The target is ribosomal-protein-serine acetyltransferase from Gammaproteobacteria.

Target sequence: MTETIKVSESLELHAVAESHVTPLYQLICKNKTWLQQSLNWPQFVQSEEDTRKTVQGNVMLHQRGYAKMFMIFKEDELIGVISFNRIEPLNKTAEIGYWLDESHPGAGDHFSGAAGIDSSLRSVW

Starting nanobody: QVQLAESGGGLVQAGGSLRLSCAASGRLPSDALMGWFRQAPGKERDFVAGIKLADDKTYYADSVKGRFTITRDNYKNTLYLQMDSLKPEDTAVYYCKGDTRSNGFVNSDVVWGQGTLVTVSS

In silico complex, binder last:
Amino acid sequence: MTETIKVSESLELHAVAESHVTPLYQLICKNKTWLQQSLNWPQFVQSEEDTRKTVQGNVMLHQRGYAKMFMIFKEDELIGVISFNRIEPLNKTAEIGYWLDESHPGAGDHFSGAAGIDSSLRSVW
Amino acid sequence: QVQLAESGGGLVQAGGSLRLSCAASGRLPSDALMGWFRQAPGKERDFVAGIKLADDKTYYADSVKGRFTITRDNYKNTLYLQMDSLKPEDTAVYYCKGDTRSNGFVNSDVVWGQGTLVTVSS
């Protein structure tokens, strides 16, 4: 079952799945230089197998509710990732992180600002 | 919060060897991403070597493959960088870095050490 969340008419979130490994690895490689400037994990992605292991791990975390990772699609194109980590159901809190393909900066307006993200994504909890 | 302290830097002649240590104070999560970065004068901080604590898989920048080896000692809670066949271009401040909260794609909880200077003379 594919969990999907509509963010806008052109943007959807799709729960992380094995089918995402190859396009995600390609997207990471395209954006690796700038991602490495602020994030640690890009250094640890040197083959598609590295991405596969991370996808598989996050499928498990998503299934168990410990973290929820979504691929960000603009129409049918994978353009980024958003993740809800350290989910605390009793307090309805989580830590949110995301990144977008550098050629799609306008989509970021939907994910910046806690009030906007919090209201549209509360169903994730 | 984990703190990291590097040691082992110094002056060494080209072709020589040096071993850097990074002692962690506090508990490291079993899935932490640990590594070494370096910053040469006038340059940005560059990745050198890394290790995933979950499975001990190691990762190296192309410029150091075959010359540098990252290892760790769980008992001492310490990360090592063995640097062999040193070249003048390896001269830099070397930093230990830990990321104790990465899910591999988005979030990081990064800790840096203070750095240790390595100078390689010709």

Every structure and every effect on binding here is a computed prediction, with nothing measured.

The first round changes binder Asp99 to Lys in CDR3, and the verdict is reduced predicted binding. The swap reverses a charge, but neither version settles convincingly on the target, so I have no contacts to explain the loss. The starting design remains the reference, meaning the best design so far, on which each new swap is made.

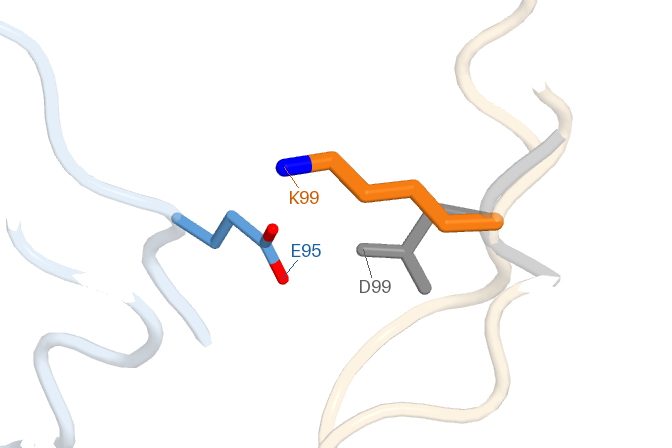
Asp99 to Lys near target Glu95, with the old binder overlaid on the new pose, the old side chain gray, the new one orange and the target blue. Throughout, dashed lines are the polar contacts of just the one model drawn; some don't hold up in repeat predictions, and the text doesn't count them.

Changing binder Ile51 to Thr in CDR2 is expected to leave the nanobody a weaker binder. Thr keeps the branched shape of Ile but is smaller and more polar. With the docking uncertain before and after, I can't say which property matters.

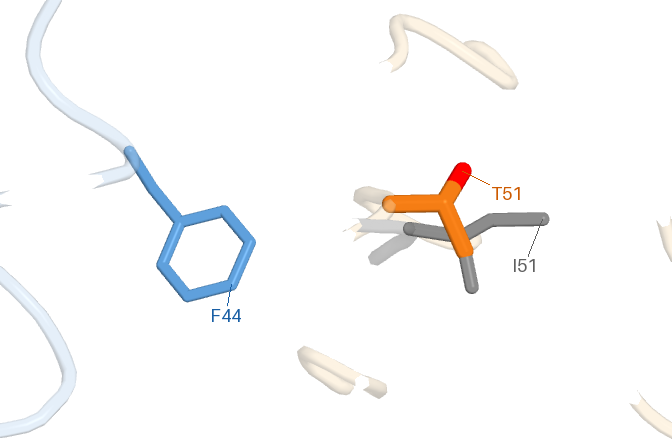
Ile51 to Thr, with target Phe44.

The way I see it, pairing Arg101 to Leu with Phe105 to Gln in the binder's CDR3 is a predicted loss for binding. One swap removes a positive charge and the other trades an aromatic ring for an amide. There is no reliable pose, and this round can't separate their effects.

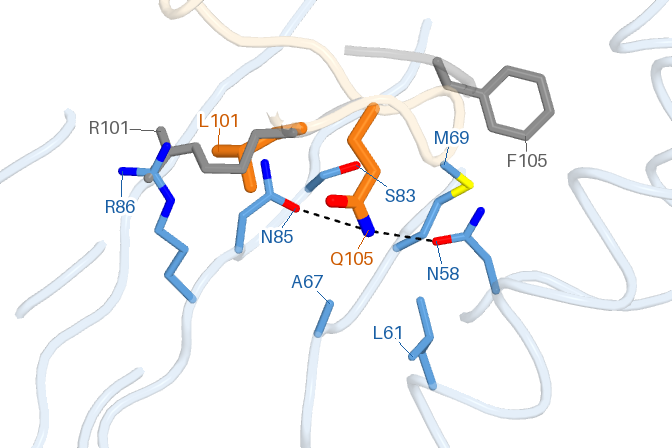
Arg101 to Leu and Phe105 to Gln, with target Asn58, Leu61, Met69, Asn85 and Arg86.

With Ser102 to Lys applied in CDR3, modelled binding is reduced. The binder gains a long, positively charged side chain in place of a small hydroxyl, but its placement is still too doubtful to suggest a cause.

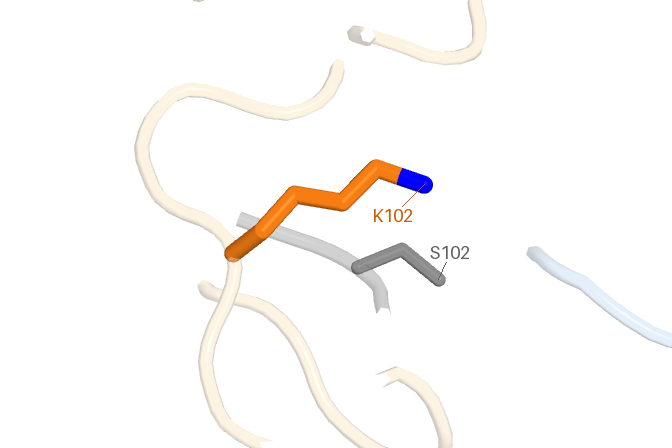
Ser102 to Lys, with the old binder overlaid on the new pose and no target residue near enough to draw.

Given Arg101 to Leu on its own, the binder's hold is predicted to loosen. So this swap is unfavorable even with binder Phe105 intact, although that doesn't clear the earlier Gln. Again there are no trustworthy contacts to read.

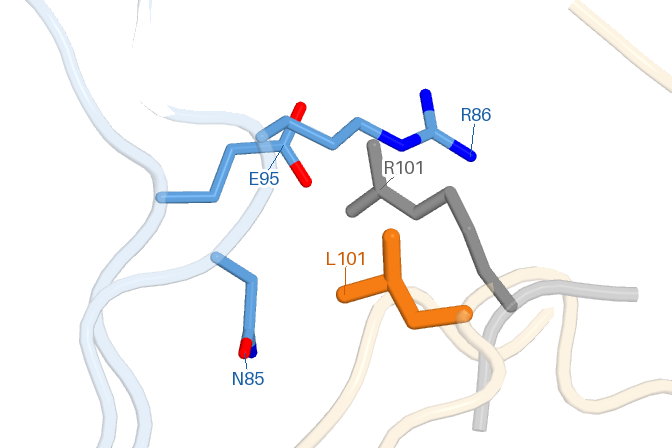
Arg101 to Leu, with target Asn85, Arg86 and Glu95.

The verdict on binder Gly50 to Ala in CDR2 is reduced computed binding. An added methyl takes up room and restricts the backbone, but without a settled complex I can't tie either to the result.

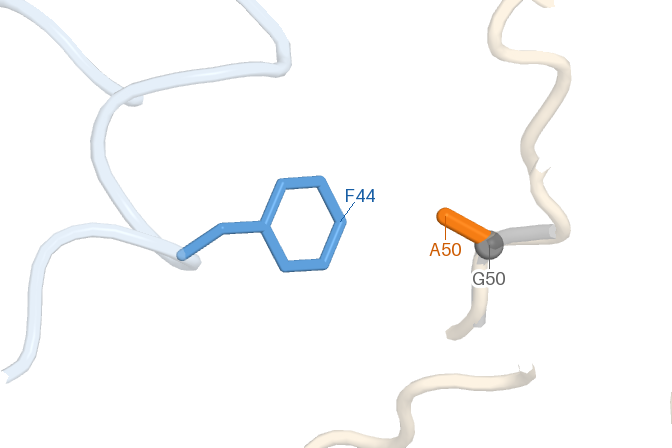
Gly50 to Ala near target Phe44, with the old binder overlaid on the new pose.

Swapping Tyr59 to Phe in CDR2 and Phe105 to His in CDR3 leaves a weaker binder in the prediction. The first removes a hydroxyl, and the second brings a smaller, more polar ring. The docking stays unresolved, neither swap can be singled out, and the starting design is still the reference.

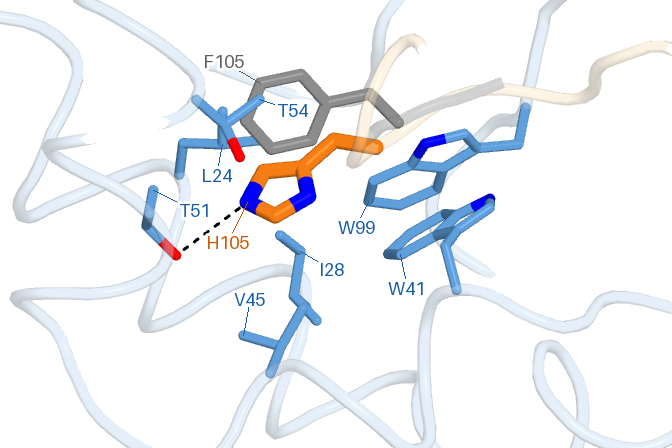
Phe105 to His, with target Leu24, Ile28, Trp41, Thr54 and Trp99.

As I read it, binder Lys97 to Ser, at the base of CDR3, is a predicted gain for binding. The nanobody now takes up a credible pose, in which Ser97 hydrogen bonds to target Asn40. My inference is that a short, neutral side chain lets this target loop approach where a long, charged Lys would not. The Ser97 design becomes the reference.

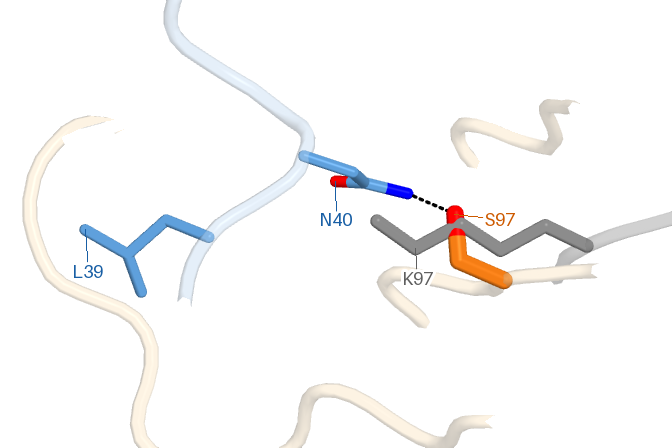
Lys97 to Ser, with target Leu39 and Asn40.

With Gly104 to Ser applied in CDR3, predicted binding is roughly maintained. The Gly only grazes target Thr54, and the Ser does no more with target Trp41. Nearby, binder Val106 gains packing against target Trp99, while binder Asn103 loses a hydrogen bond to target Asn85. Those shifts may cancel out, and the reference keeps Gly.

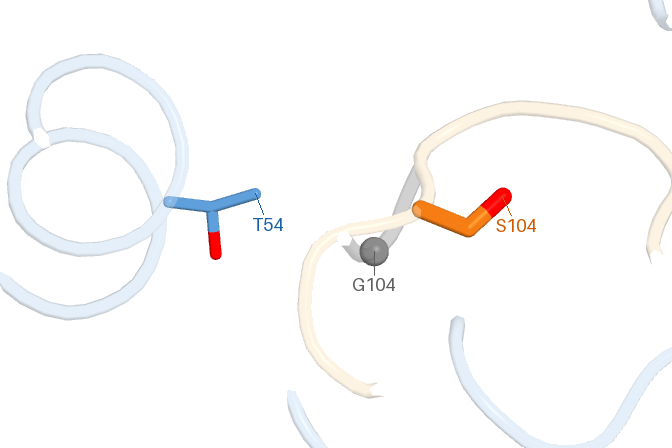
Gly104 to Ser, with target Thr54.

Once Leu33 to Tyr in CDR1 and Gly50 to Tyr in CDR2 are both present, the binder's hold is expected to loosen sharply. In the reference, Leu33 lies against target Trp41 and Phe44 and makes a backbone hydrogen bond to Asn40, while binder Gly50 just brushes Phe44. The variant no longer docks with any certainty. Two large rings may overcrowd this target loop, though either could be responsible alone. Both swaps are dropped.

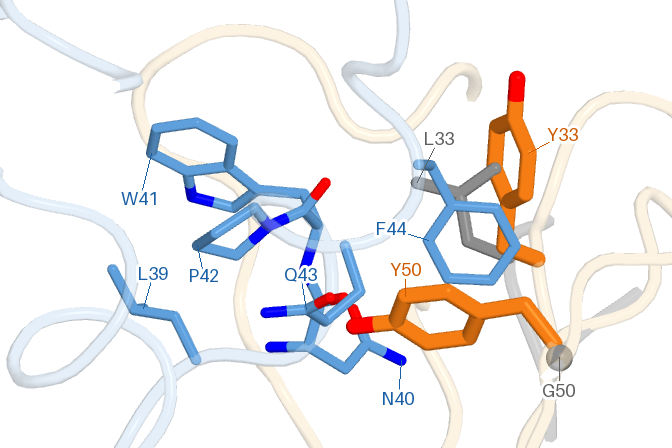
Leu33 to Tyr and Gly50 to Tyr overlaid on the earlier design's pose, with target Leu39 through Phe44.

The verdict on binder Tyr59 to Ser plus Val106 to Thr is greatly improved predicted binding. In CDR2, Tyr59 rests on target Phe44 and Gln46, whereas Ser sits against Gln43 and Phe44 and hydrogen bonds to the Gln43 backbone. In CDR3, Val106 contacts target Val81, Ser83 and Gly97. Thr, with nearly the same shape, stays against Val81 and Gly97 and adds a hydrogen bond to Ser83.

Binder Leu33, Phe37 and Phe47 also gain packing on target Asn40, Gln37 and Gln36, respectively. Salt bridges are lost from binder Lys52 to target Asp50 and from binder Arg101 to target Glu95, so a closer fit seems to outweigh those charge pairs. This round can't divide the credit, and both swaps enter the reference.

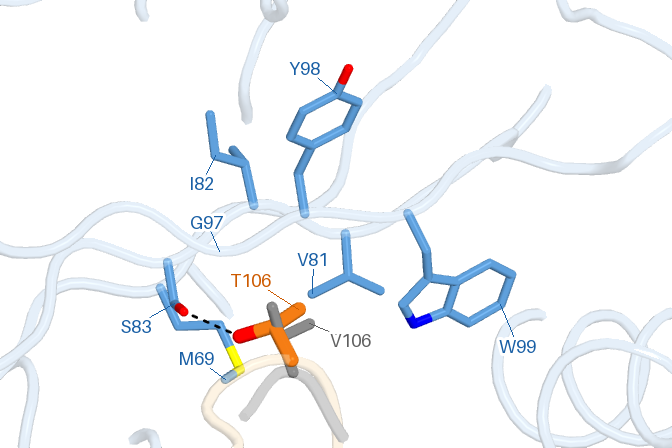
Val106 to Thr, with target Val81, Ser83, Gly97, Tyr98 and Trp99.

Swapping Gly104 to Ser on this new reference is predicted to leave about as good a binder. Faint contacts with target Trp41 and Thr54 give way to equally faint ones with Met69, Ser83 and Asn85, and binder Asn103 loses its interactions with those same residues. Gains elsewhere, including a backbone hydrogen bond from binder Gly35 to target Asn40, may compensate. Gly stays.

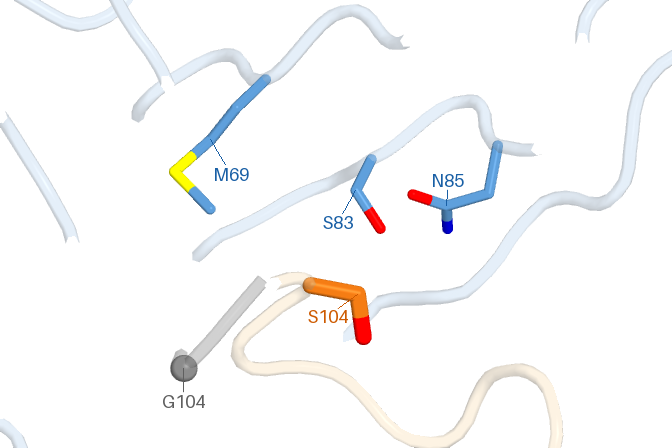
Gly104 to Ser near target Met69, Ser83 and Asn85, with the old binder overlaid on the new pose.

To my eye, Ser97 to His with Ser102 to Glu in CDR3 is a large predicted loss for binding. His97 still touches target Asn40 but lacks the hydrogen bond that Ser makes. Binder position 102 is marginal either way, skimming target Trp41 as Ser and Leu61 as Glu. The framework contacts shift too, with binder Glu44 and Phe47 leaving target Gln37 and Gln36. I suspect bulk at 97, which would fit the Lys result, but the new negative charge can't be excluded. Neither swap is kept.

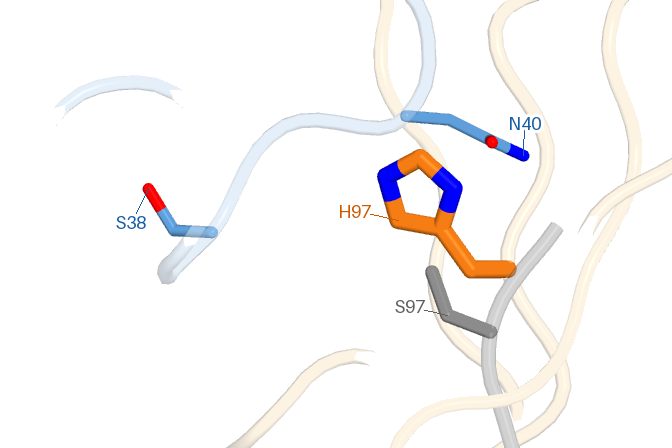
Ser97 to His, with target Ser38 and Asn40.

With Asn103 to Tyr applied in CDR3, computed binding is enhanced. Asn packs against target Met69 and hydrogen bonds to Ser83 and Asn85. Tyr gives those up and lies on Gly57 and Leu61 of a target helix, keeping the backbone hydrogen bond to Asn58. A helical Gly leaves a shallow space that plausibly suits a flat ring, especially beside a Leu.

Binder Gly35 and Asp99 also gain hydrogen bonds to target Asn40, and binder Arg101 gains one to target Asn58 while escaping the like charge of target Arg86. Tyr103 joins the reference.

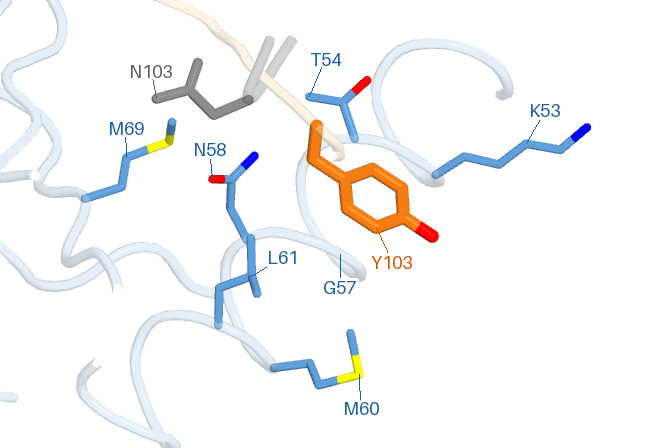
Asn103 to Tyr, with target Gly57, Asn58, Leu61 and Met69.

Provided Phe105 to Tyr is present in CDR3, the binder's hold is predicted to loosen. Phe sits in a largely hydrophobic pocket of target Leu24, Ile28, Trp41, Thr54, Met69, Val81 and Trp99. Tyr finds hydrogen bonds to target Thr51 and Thr54, but loses the packing on Val81 and Trp99 and the backbone hydrogen bond to Trp41. Accommodating the hydroxyl probably pulls the ring out of its better seat, so the reference keeps Phe.

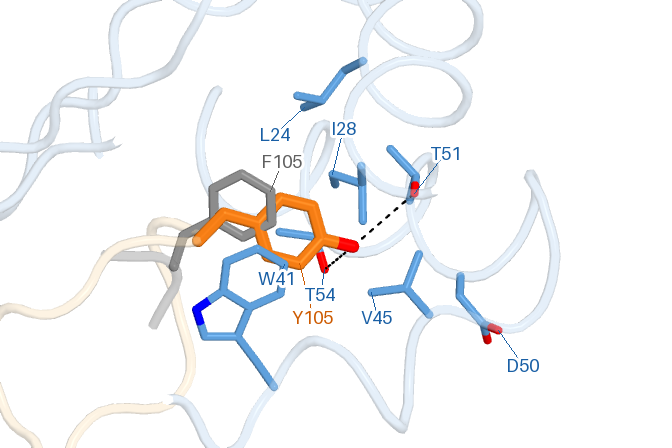
Phe105 to Tyr, with target Leu24, Ile28, Trp41, Thr51 and Thr54.

The verdict on binder Tyr103 to Arg is heavily reduced predicted binding. The backbone hydrogen bond to target Asn58 survives, but the packing on Gly57 and Leu61 disappears. So do the hydrogen bonds that binder Gly35, Asp99 and Arg101 gained alongside Tyr, and Arg101 is again close to target Arg86. Since both Asn and Arg do worse than Tyr, the ring's fit on the helix looks important, and extra positive charge may add a penalty. Tyr stays.

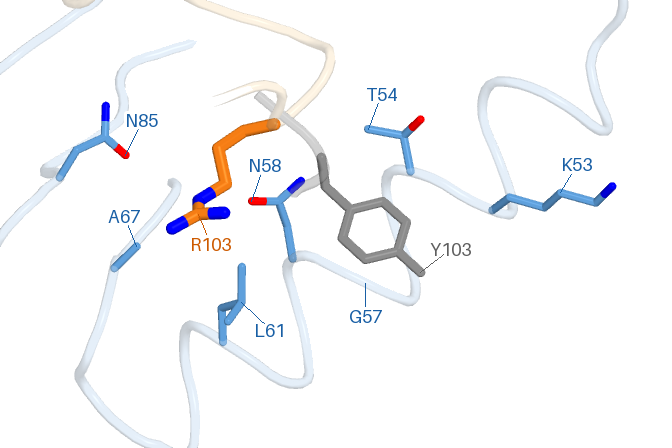
Tyr103 to Arg, with target Lys53, Gly57, Asn58 and Leu61.

Swapping Ser59 to Tyr, which restores the original CDR2 residue, is expected to leave a much weaker binder. The ring returns to target Phe44 and Gln46, and the hydrogen bond to the Gln43 backbone is lost. Binder Gly35, Arg45 and Asn107 also lose hydrogen bonds to target Asn40, Gln37 and Tyr98, respectively, suggesting that bulk here shifts the whole nanobody. Because binder Thr106 is unchanged, this round shows that Ser59 matters in its own right, and it is retained.

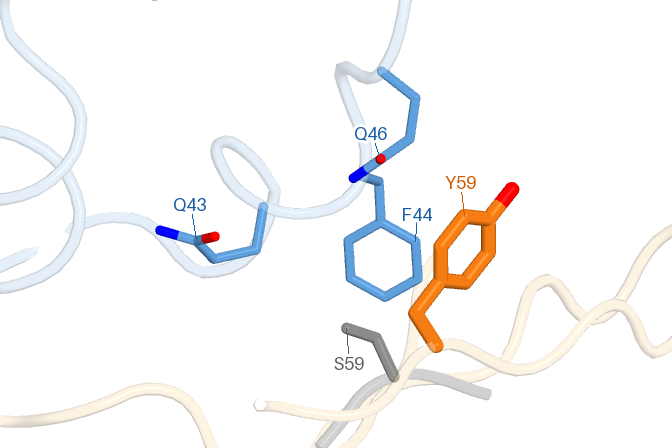
Ser59 to Tyr, with target Gln43, Phe44 and Gln46.

The best design overall carries Tyr59 to Ser, Lys97 to Ser, Asn103 to Tyr and Val106 to Thr. Its interface is modelled with confidence, and its predicted binding is far better than that of the start.

Final nanobody: QVQLAESGGGLVQAGGSLRLSCAASGRLPSDALMGWFRQAPGKERDFVAGIKLADDKTSYADSVKGRFTITRDNYKNTLYLQMDSLKPEDTAVYYCSGDTRSYGFTNSDVVWGQGTLVTVSS

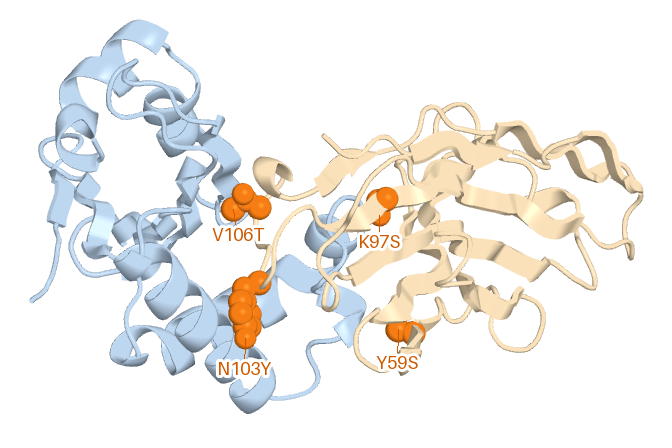
The whole final complex, with the target pale blue, the binder pale orange and the side chains that differ from the start as orange spheres.

For this target, the predictions favor small hydrogen-bonding side chains facing its Asn40 to Phe44 stretch. Binder Ser97 bonds to target Asn40 and binder Ser59 to the backbone of target Gln43, supported by the binder's Leu33, Gly35 and Asp99. Binder framework residues Phe37, Glu44 and Arg45 extend the interface to target Gln37.

They also favor aromatic rings in CDR3, with Phe105 in the hydrophobic pocket around target Trp41 and Trp99, and Tyr103 on the helix at target Gly57 and Leu61. Polar residues suit the target's strands, where binder Arg101 and Thr106 through Asp109 hydrogen bond to target Ser83, Asn85 and the backbone of Gly97 and Tyr98. Thr106 fits that pattern, though it is never tested alone.

On the binder, the predictions argue against Tyr at 59, long or bulky residues at 97, Arg at 103 and a more polar ring at 105, and against putting Tyr at 33 and 50 together. They reward new hydrogen bonds mainly where the packing around them is preserved.